# Nanobody designs against dihydrodiol dehydrogenase

The target is dihydrodiol dehydrogenase from Actinomycetota, possibly a single domain of it.

Target sequence: MDEDEAGGVHLRNEFASVTVSVDRSANGDRLAIVDLRSGQAIFLDPLELERLAWARHDQLAQLVAPADEPDIG

Starting nanobody, numbered sequentially along the chain: QVQLQESGGGLVQAGGSLRLSCAASGRTSSTQAMGWFRQAPGKEREFVATILLGNGFAYYTDSVKGRFTISRDNAKNTVYLQMNSLKPDDTAVYYCAAQRSPYGNIYSVSGFDYWGQGTQVTVSS

Predicted structure:
Amino acid sequence: MDEDEAGGVHLRNEFASVTVSVDRSANGDRLAIVDLRSGQAIFLDPLELERLAWARHDQLAQLVAPADEPDIG
Amino acid sequence: QVQLQESGGGLVQAGGSLRLSCAASGRTSSTQAMGWFRQAPGKEREFVATILLGNGFAYYTDSVKGRFTISRDNAKNTVYLQMNSLKPDDTAVYYCAAQRSPYGNIYSVSGFDYWGQGTQVTVSS
């Protein structure tokens, strides 16, 4: 049902507005996520997307917290 | 490792049009996005438009929406900025910029690693 959206989908509600698109560059396909309000963008490769698919919602809620836990061995 | 060369600037009357070009050379395969920024005298360099090179999806600052169009020709490693309905407030040096993947702010000077030398656009009334 979805399809060939020229490479992008807009997802928005009253709190957030983002675009999600597949970027088919010479480095391989990645999912581009752009926060429309700020312009902050990230290009996630398939391994990163797999990791995200395993994430819990409480992990996502903590993404803006400082990353100061150095004990990852 | 990426060099950018702008062209197409000049003097134009208000209401007119110009097309800027930016040719990229060097190691362009690692570049995820390219954009245009502009700087008027005495002001900070500001975002105009960005295009994602892998799919052509484009983003614009509010003041140029509907008047400017960014596009790409990946076979030529070139991006363009078509500027229509130009206003005196569009007068500035326009800079082409490129972002290394895979992250960074696509509206902000700090998100871009490679820059051209700039091309002057002057819009007279």

All structures and outcomes are computed predictions, untested by experiment.

## 1. S30K and Y107R

With S30K in CDR1 and Y107R in CDR3, the binder appears to underperform the starting design in predicted binding. Binder S30 only grazes target N27, and K30 finds no lasting partner. R107 keeps the tyrosine's hydrogen bond to the target L36 backbone but loses its packing against L36 and S38, which suggests that a ring suits this surface better than a flexible, charged chain. The starting sequence remains the working design.

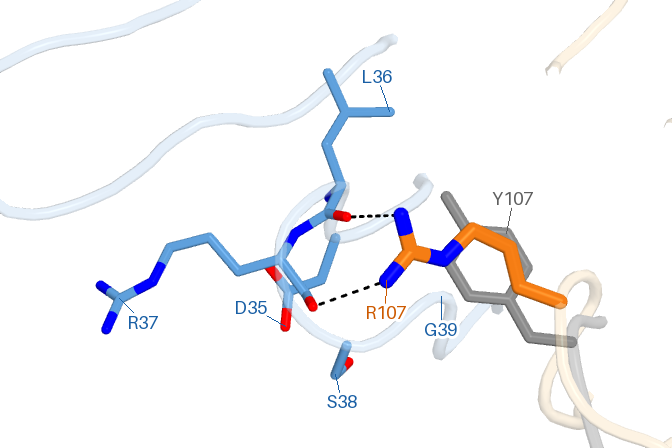
Y107R beside target L36, S38 and G39, with the old side chain gray, the new one orange and target residues blue. Dashes in these pictures mark polar contacts in a single prediction; the text counts only contacts that most of the models share.

## 2. Y103L and N105L

Should Y103L and N105L be adopted in CDR3, the target is expected to be held far more weakly. In the working design, Y103 rests against target I42, and N105 hydrogen-bonds to the target S38 backbone. Leucine has no polar group to replace the asparagine amide, but the candidate yields no reliable pose in which to check this. Both edits are dropped.

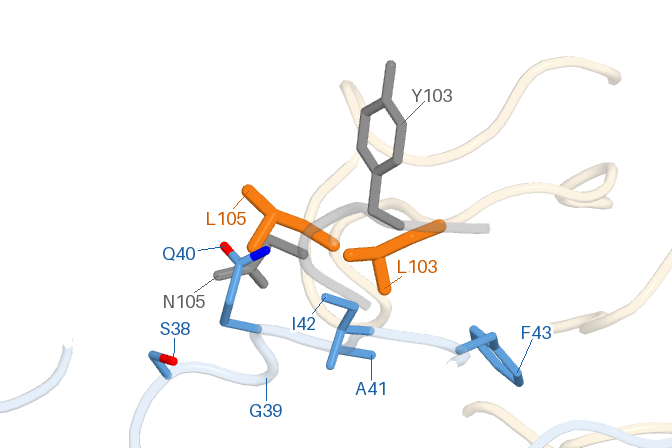
N105L and Y103L with the target stretch from S38 to F43.

## 3. L52S and F57V

Under L52S and F57V, both in CDR2, predicted binding is much worse. Binder L52 normally meets target F43, while F57 covers target G8 and T19. The smaller replacements plausibly remove hydrophobic contact, although the model cannot place this binder with confidence. Neither is kept.

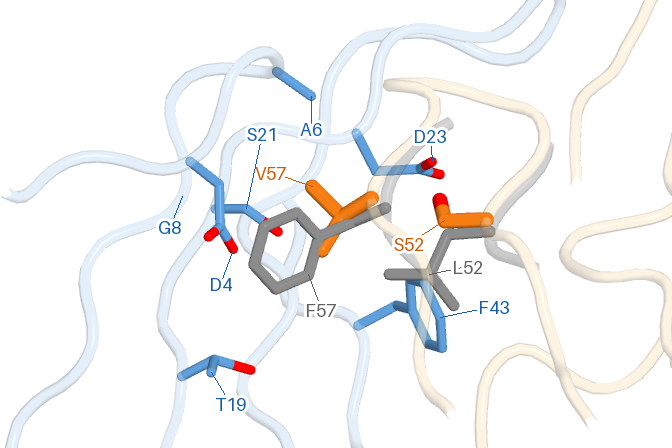
F57V and L52S near target G8, T19 and F43.

## 4. G54N and N105E

This candidate carries G54N and N105E, and falls far short of the working design in modelled binding. The backbone of binder G54 hydrogen-bonds to target D23 and R24, a close approach that a side chain may disturb. Glutamate at binder 105 cannot donate a hydrogen bond as asparagine does. The resulting complex is too uncertain to separate these explanations, and the pair is discarded.

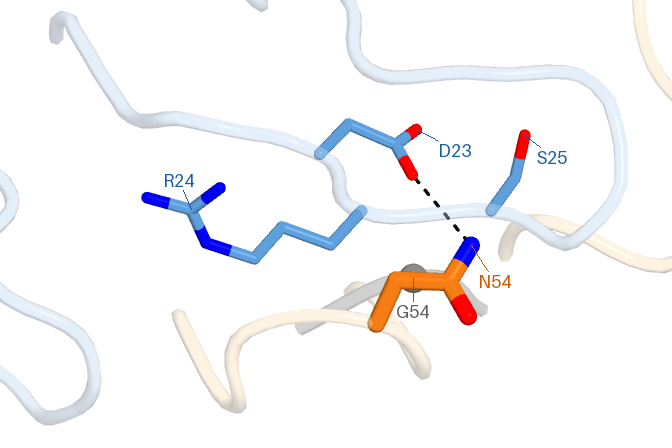
G54N alongside target D23, R24 and S25.

## 5. N55V and N105R

On this prediction, N55V with N105R would make binding much weaker. Binder N55 hydrogen-bonds to target S21 and the V22 backbone, which a valine side chain cannot do. Arginine at binder 105 may be too long to reproduce the bond to target S38. No dependable binding geometry emerges, and the working design stands.

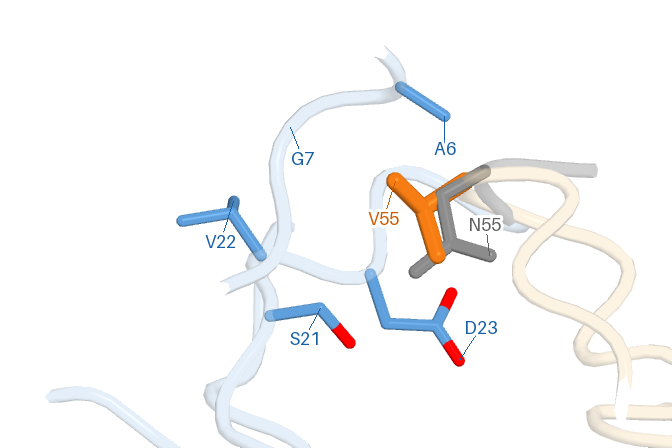
N55V near target S21, V22 and D23.

## 6. L52S, S101R and G104V

With L52S, S101R and G104V in place, the binder appears to bind far less well, and its modelled position is unreliable. Binder S101 has no persistent target contact to lose. G104, however, pairs backbone to backbone with target A41, where a branched valine might not fit, and L52S again removes the leucine that meets target F43. None is carried forward.

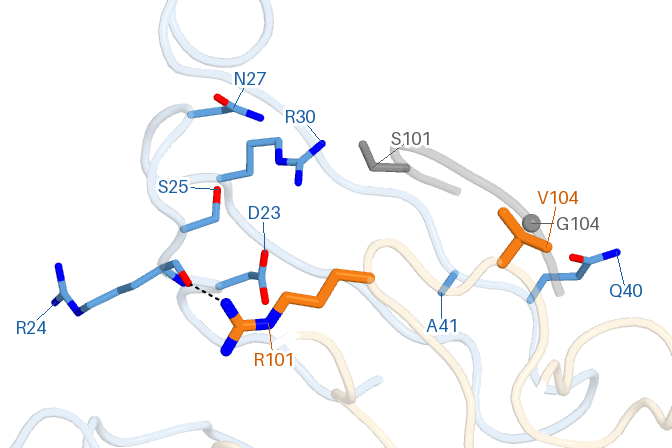
G104V and S101R, with target R24, R30, Q40 and A41 among the residues drawn.

## 7. Q32N and F57L

Should Q32N and F57L be adopted, the target is predicted to be held more tightly. In CDR1, the shorter N32 keeps contact with target F43 and adds a hydrogen bond to target R30. L57 lies against target A6 instead of G8 and T19, and binder N105 loses touch with target Q40. The new bond may explain the gain, but neither edit is tested alone. This candidate becomes the working design.

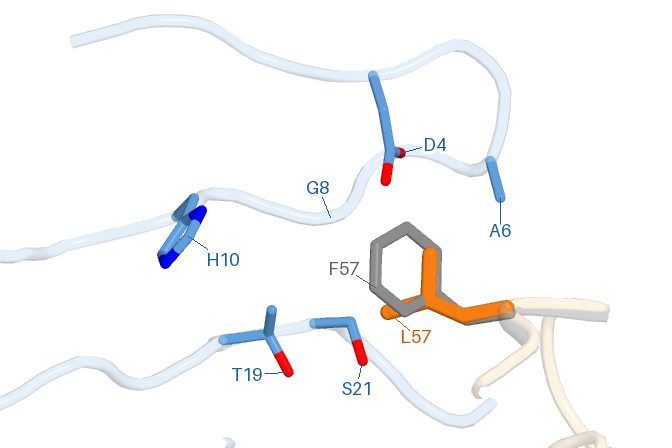
F57L near target A6, G8 and T19.

## 8. S29G, L53F and N55L

Under S29G, L53F and N55L, computed binding is worse. Binder positions 29 and 53 have only marginal contacts to begin with. L55 touches target G7 and S21 but gives up the asparagine's hydrogen bonds to S21 and V22. Binder G54 also loses its bonds to target D23 and R24, and L52 leaves target F43, so N55 may help seat the whole of CDR2. The edits are set aside.

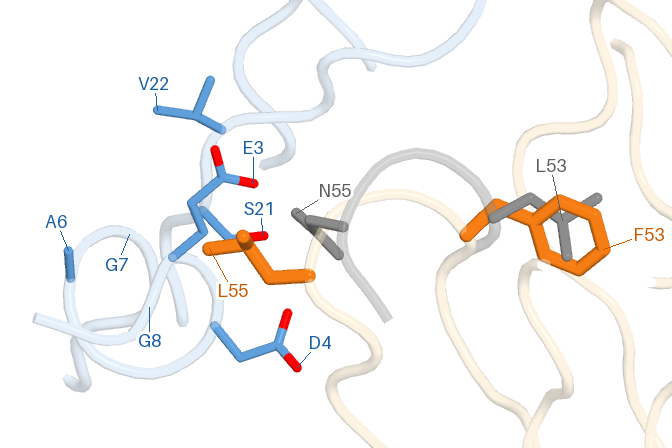
N55L and L53F with target G7, S21 and V22 and their neighbours.

## 9. L52Y and Y103M

This binder carries L52Y and Y103M, and greatly underperforms the working design in predicted binding. Tyrosine adds bulk where binder L52 meets target F43, and methionine replaces the ring lying against target I42. Crowding at position 52 is possible, but without a trustworthy pose the cause stays open. Neither edit is retained.

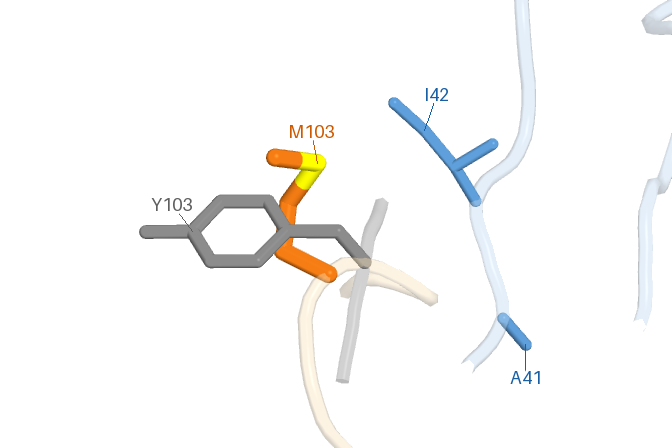
Y103M laid onto the earlier design's pose, beside target A41 and I42.

## 10. L53F, L57Y and N105F

On this prediction, L53F, L57Y and N105F would weaken binding greatly. Binder F53 brushes target D23 much as leucine does, and Y57 shifts contact from target A6 to G7 and G8. F105 lies against target S38 and Q40 but loses the hydrogen bond to the S38 backbone. That loss may contribute, as every candidate replacing N105 fares poorly, though always alongside other edits. The working design is unchanged.

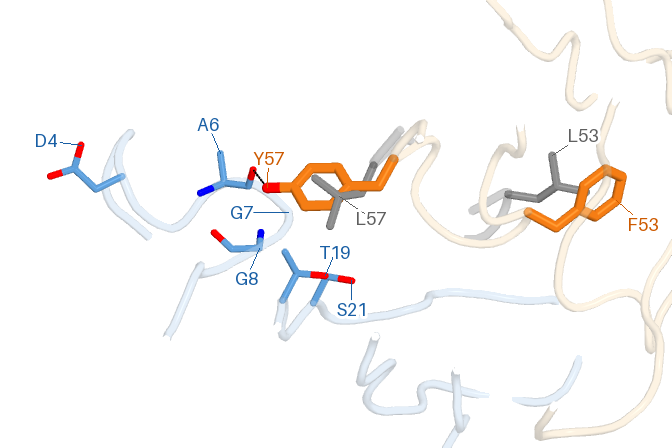
L57Y and L53F with target A6, G7, G8 and T19.

## 11. P102Q, I106S and Y107I

With P102Q, I106S and Y107I in CDR3, predicted binding falls far below that of the working design. Binder P102 and I106 form backbone hydrogen bonds with target F43 and G39, respectively, while the side chains of I106 and Y107 cover target V34 and L36. The edits probably loosen the loop and reduce its hydrophobic cover, although no convincing complex is obtained. All are dropped.

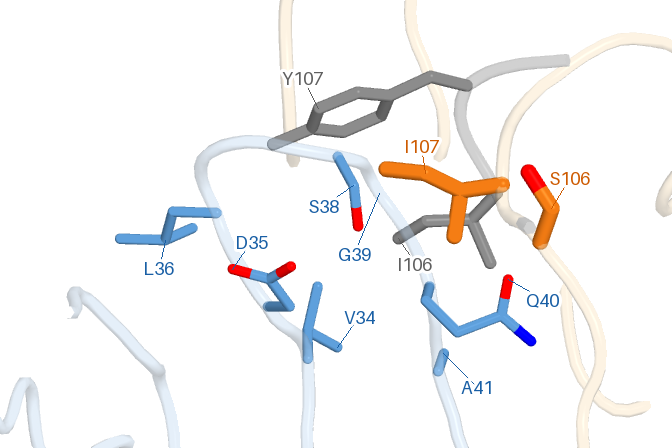
Y107I and I106S laid onto the earlier design's pose, near target V34, L36 and G39.

## 12. N32K, Y59I and G104Y

Should N32K, Y59I and G104Y be adopted, the modelled hold on the target is much weaker. Lysine brings a positive charge to the position that bonds with target R30. Isoleucine lacks the hydroxyl that links binder Y59 to target T19, and G104Y adds a large ring at the backbone pairing with target A41. Any of these could matter, since the binder's placement is unresolved. The candidate is not kept.

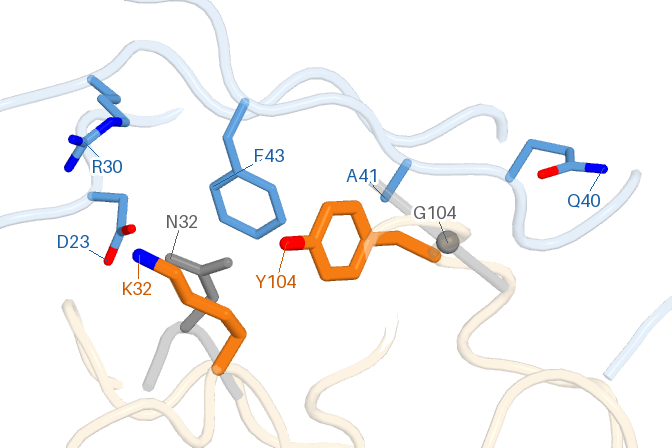
G104Y and N32K near target R30, A41 and F43.

## 13. N32F, Y107F and V109P

Under N32F, Y107F and V109P, predicted binding is better. Binder F32 trades the hydrogen bond to target R30 for packing against both R30 and F43, as suits an aromatic ring beside an arginine and another ring. F107 stays against target L36 and G39 without the tyrosine's hydrogen bond, and binder I106 gains contact with target A41. P109 has no stable target contact but may stiffen CDR3. The individual contributions are unknown, and all three edits enter the working design.

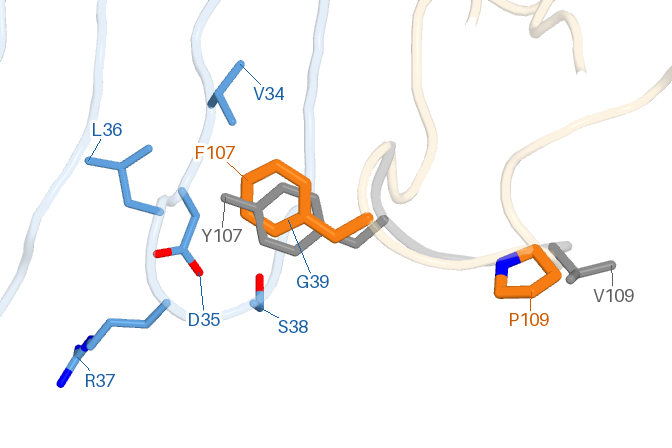
Y107F and V109P with the target stretch from V34 to G39.

## 14. M34V, L53I and Y103I

This candidate carries M34V, L53I and Y103I, and roughly matches the working design in computed binding. Binder positions 34 and 53 make no sustained target contact before or after. I103 meets target I42 as the tyrosine does, suggesting that this contact does not require a ring. With no clear gain, the edits are not adopted.

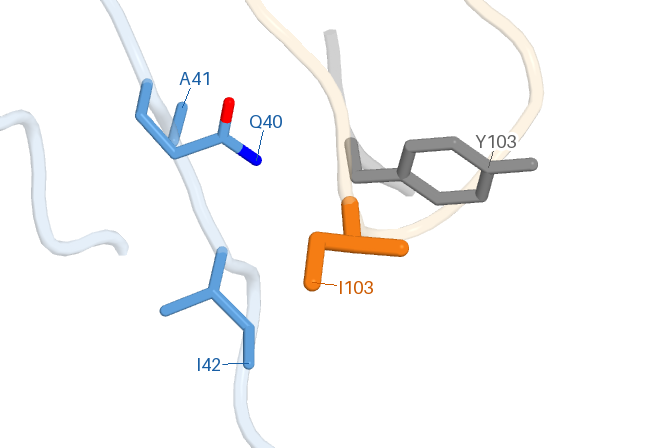
Y103I beside target Q40, A41 and I42.

## 15. Y103I and S108K

On this prediction, Y103I with S108K would make binding about the same. Binder I103 again preserves contact with target I42, and K108 only skims target S38, where serine has no regular contact. Leucine and methionine at 103 may therefore have fared badly because of their companion edits, or because their shapes differ. The working design stays.

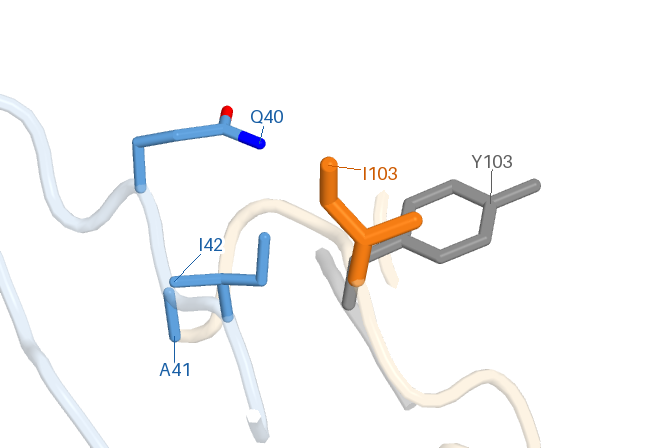
Y103I with target I42 and the preceding Q40 and A41.

## 16. F32Q, G54W and I106T

With F32Q, G54W and I106T in place, the binder is predicted to bind far more weakly. Q32 keeps target F43 but loses R30. W54 spreads over target D23, R24 and S25 while forfeiting the backbone bond to R24, and binder L52 loses target F43. T106 hydrogen-bonds to target G39 but no longer covers V34 and A41. These new contacts apparently cannot offset the lost ones, and the edits are discarded.

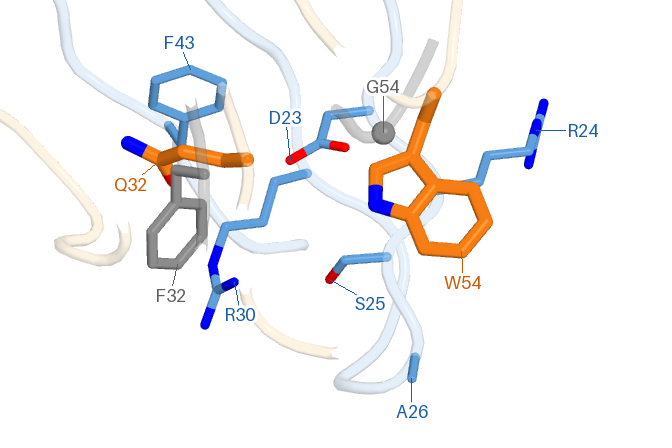
G54W and F32Q near target D23, R24, R30 and F43.

## The best design and what the target favors

The best design is candidate 13, which differs from the start by Q32F, F57L, Y107F and V109P. Its predicted binding is far better, and its interface is modelled with confidence.

Final sequence: QVQLQESGGGLVQAGGSLRLSCAASGRTSSTFAMGWFRQAPGKEREFVATILLGNGLAYYTDSVKGRFTISRDNAKNTVYLQMNSLKPDDTAVYYCAAQRSPYGNIFSPSGFDYWGQGTQVTVSS

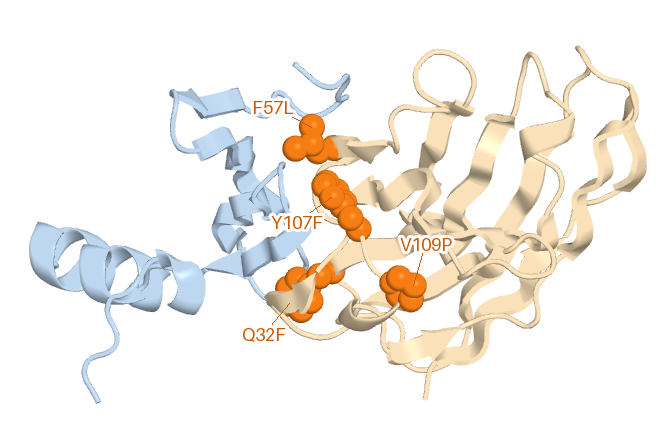
The final complex, with the target pale blue, the binder pale orange and side chains that differ from the start as orange spheres.

The predictions favor a CDR3 that pairs its backbone with the target's, through binder P102, G104 and I106 against target F43, A41 and G39. Around this they favor hydrophobic side chains: F32 and L52 at target F43, tyrosine or isoleucine at 103 against target I42, I106 over target V34 and A41, and an aromatic ring at 107 against target L36. Binder L57 ends up beside target G8.

The preferred polar contacts join binder N55 to target S21 and V22, Y59 to target T19, and N105 to the target S38 backbone. Glycine at binder 54 keeps the backbone bond to target R24, and framework K65 forms a salt bridge with target D2 in the final model.

The predictions argue against adding side chains at binder 54 or 104, replacing N55 or N105, making 52 much smaller or larger, and putting a small polar residue at 106 or a positive charge at 32 or 107. Each of these is tested only in combination, so the warnings remain inferences.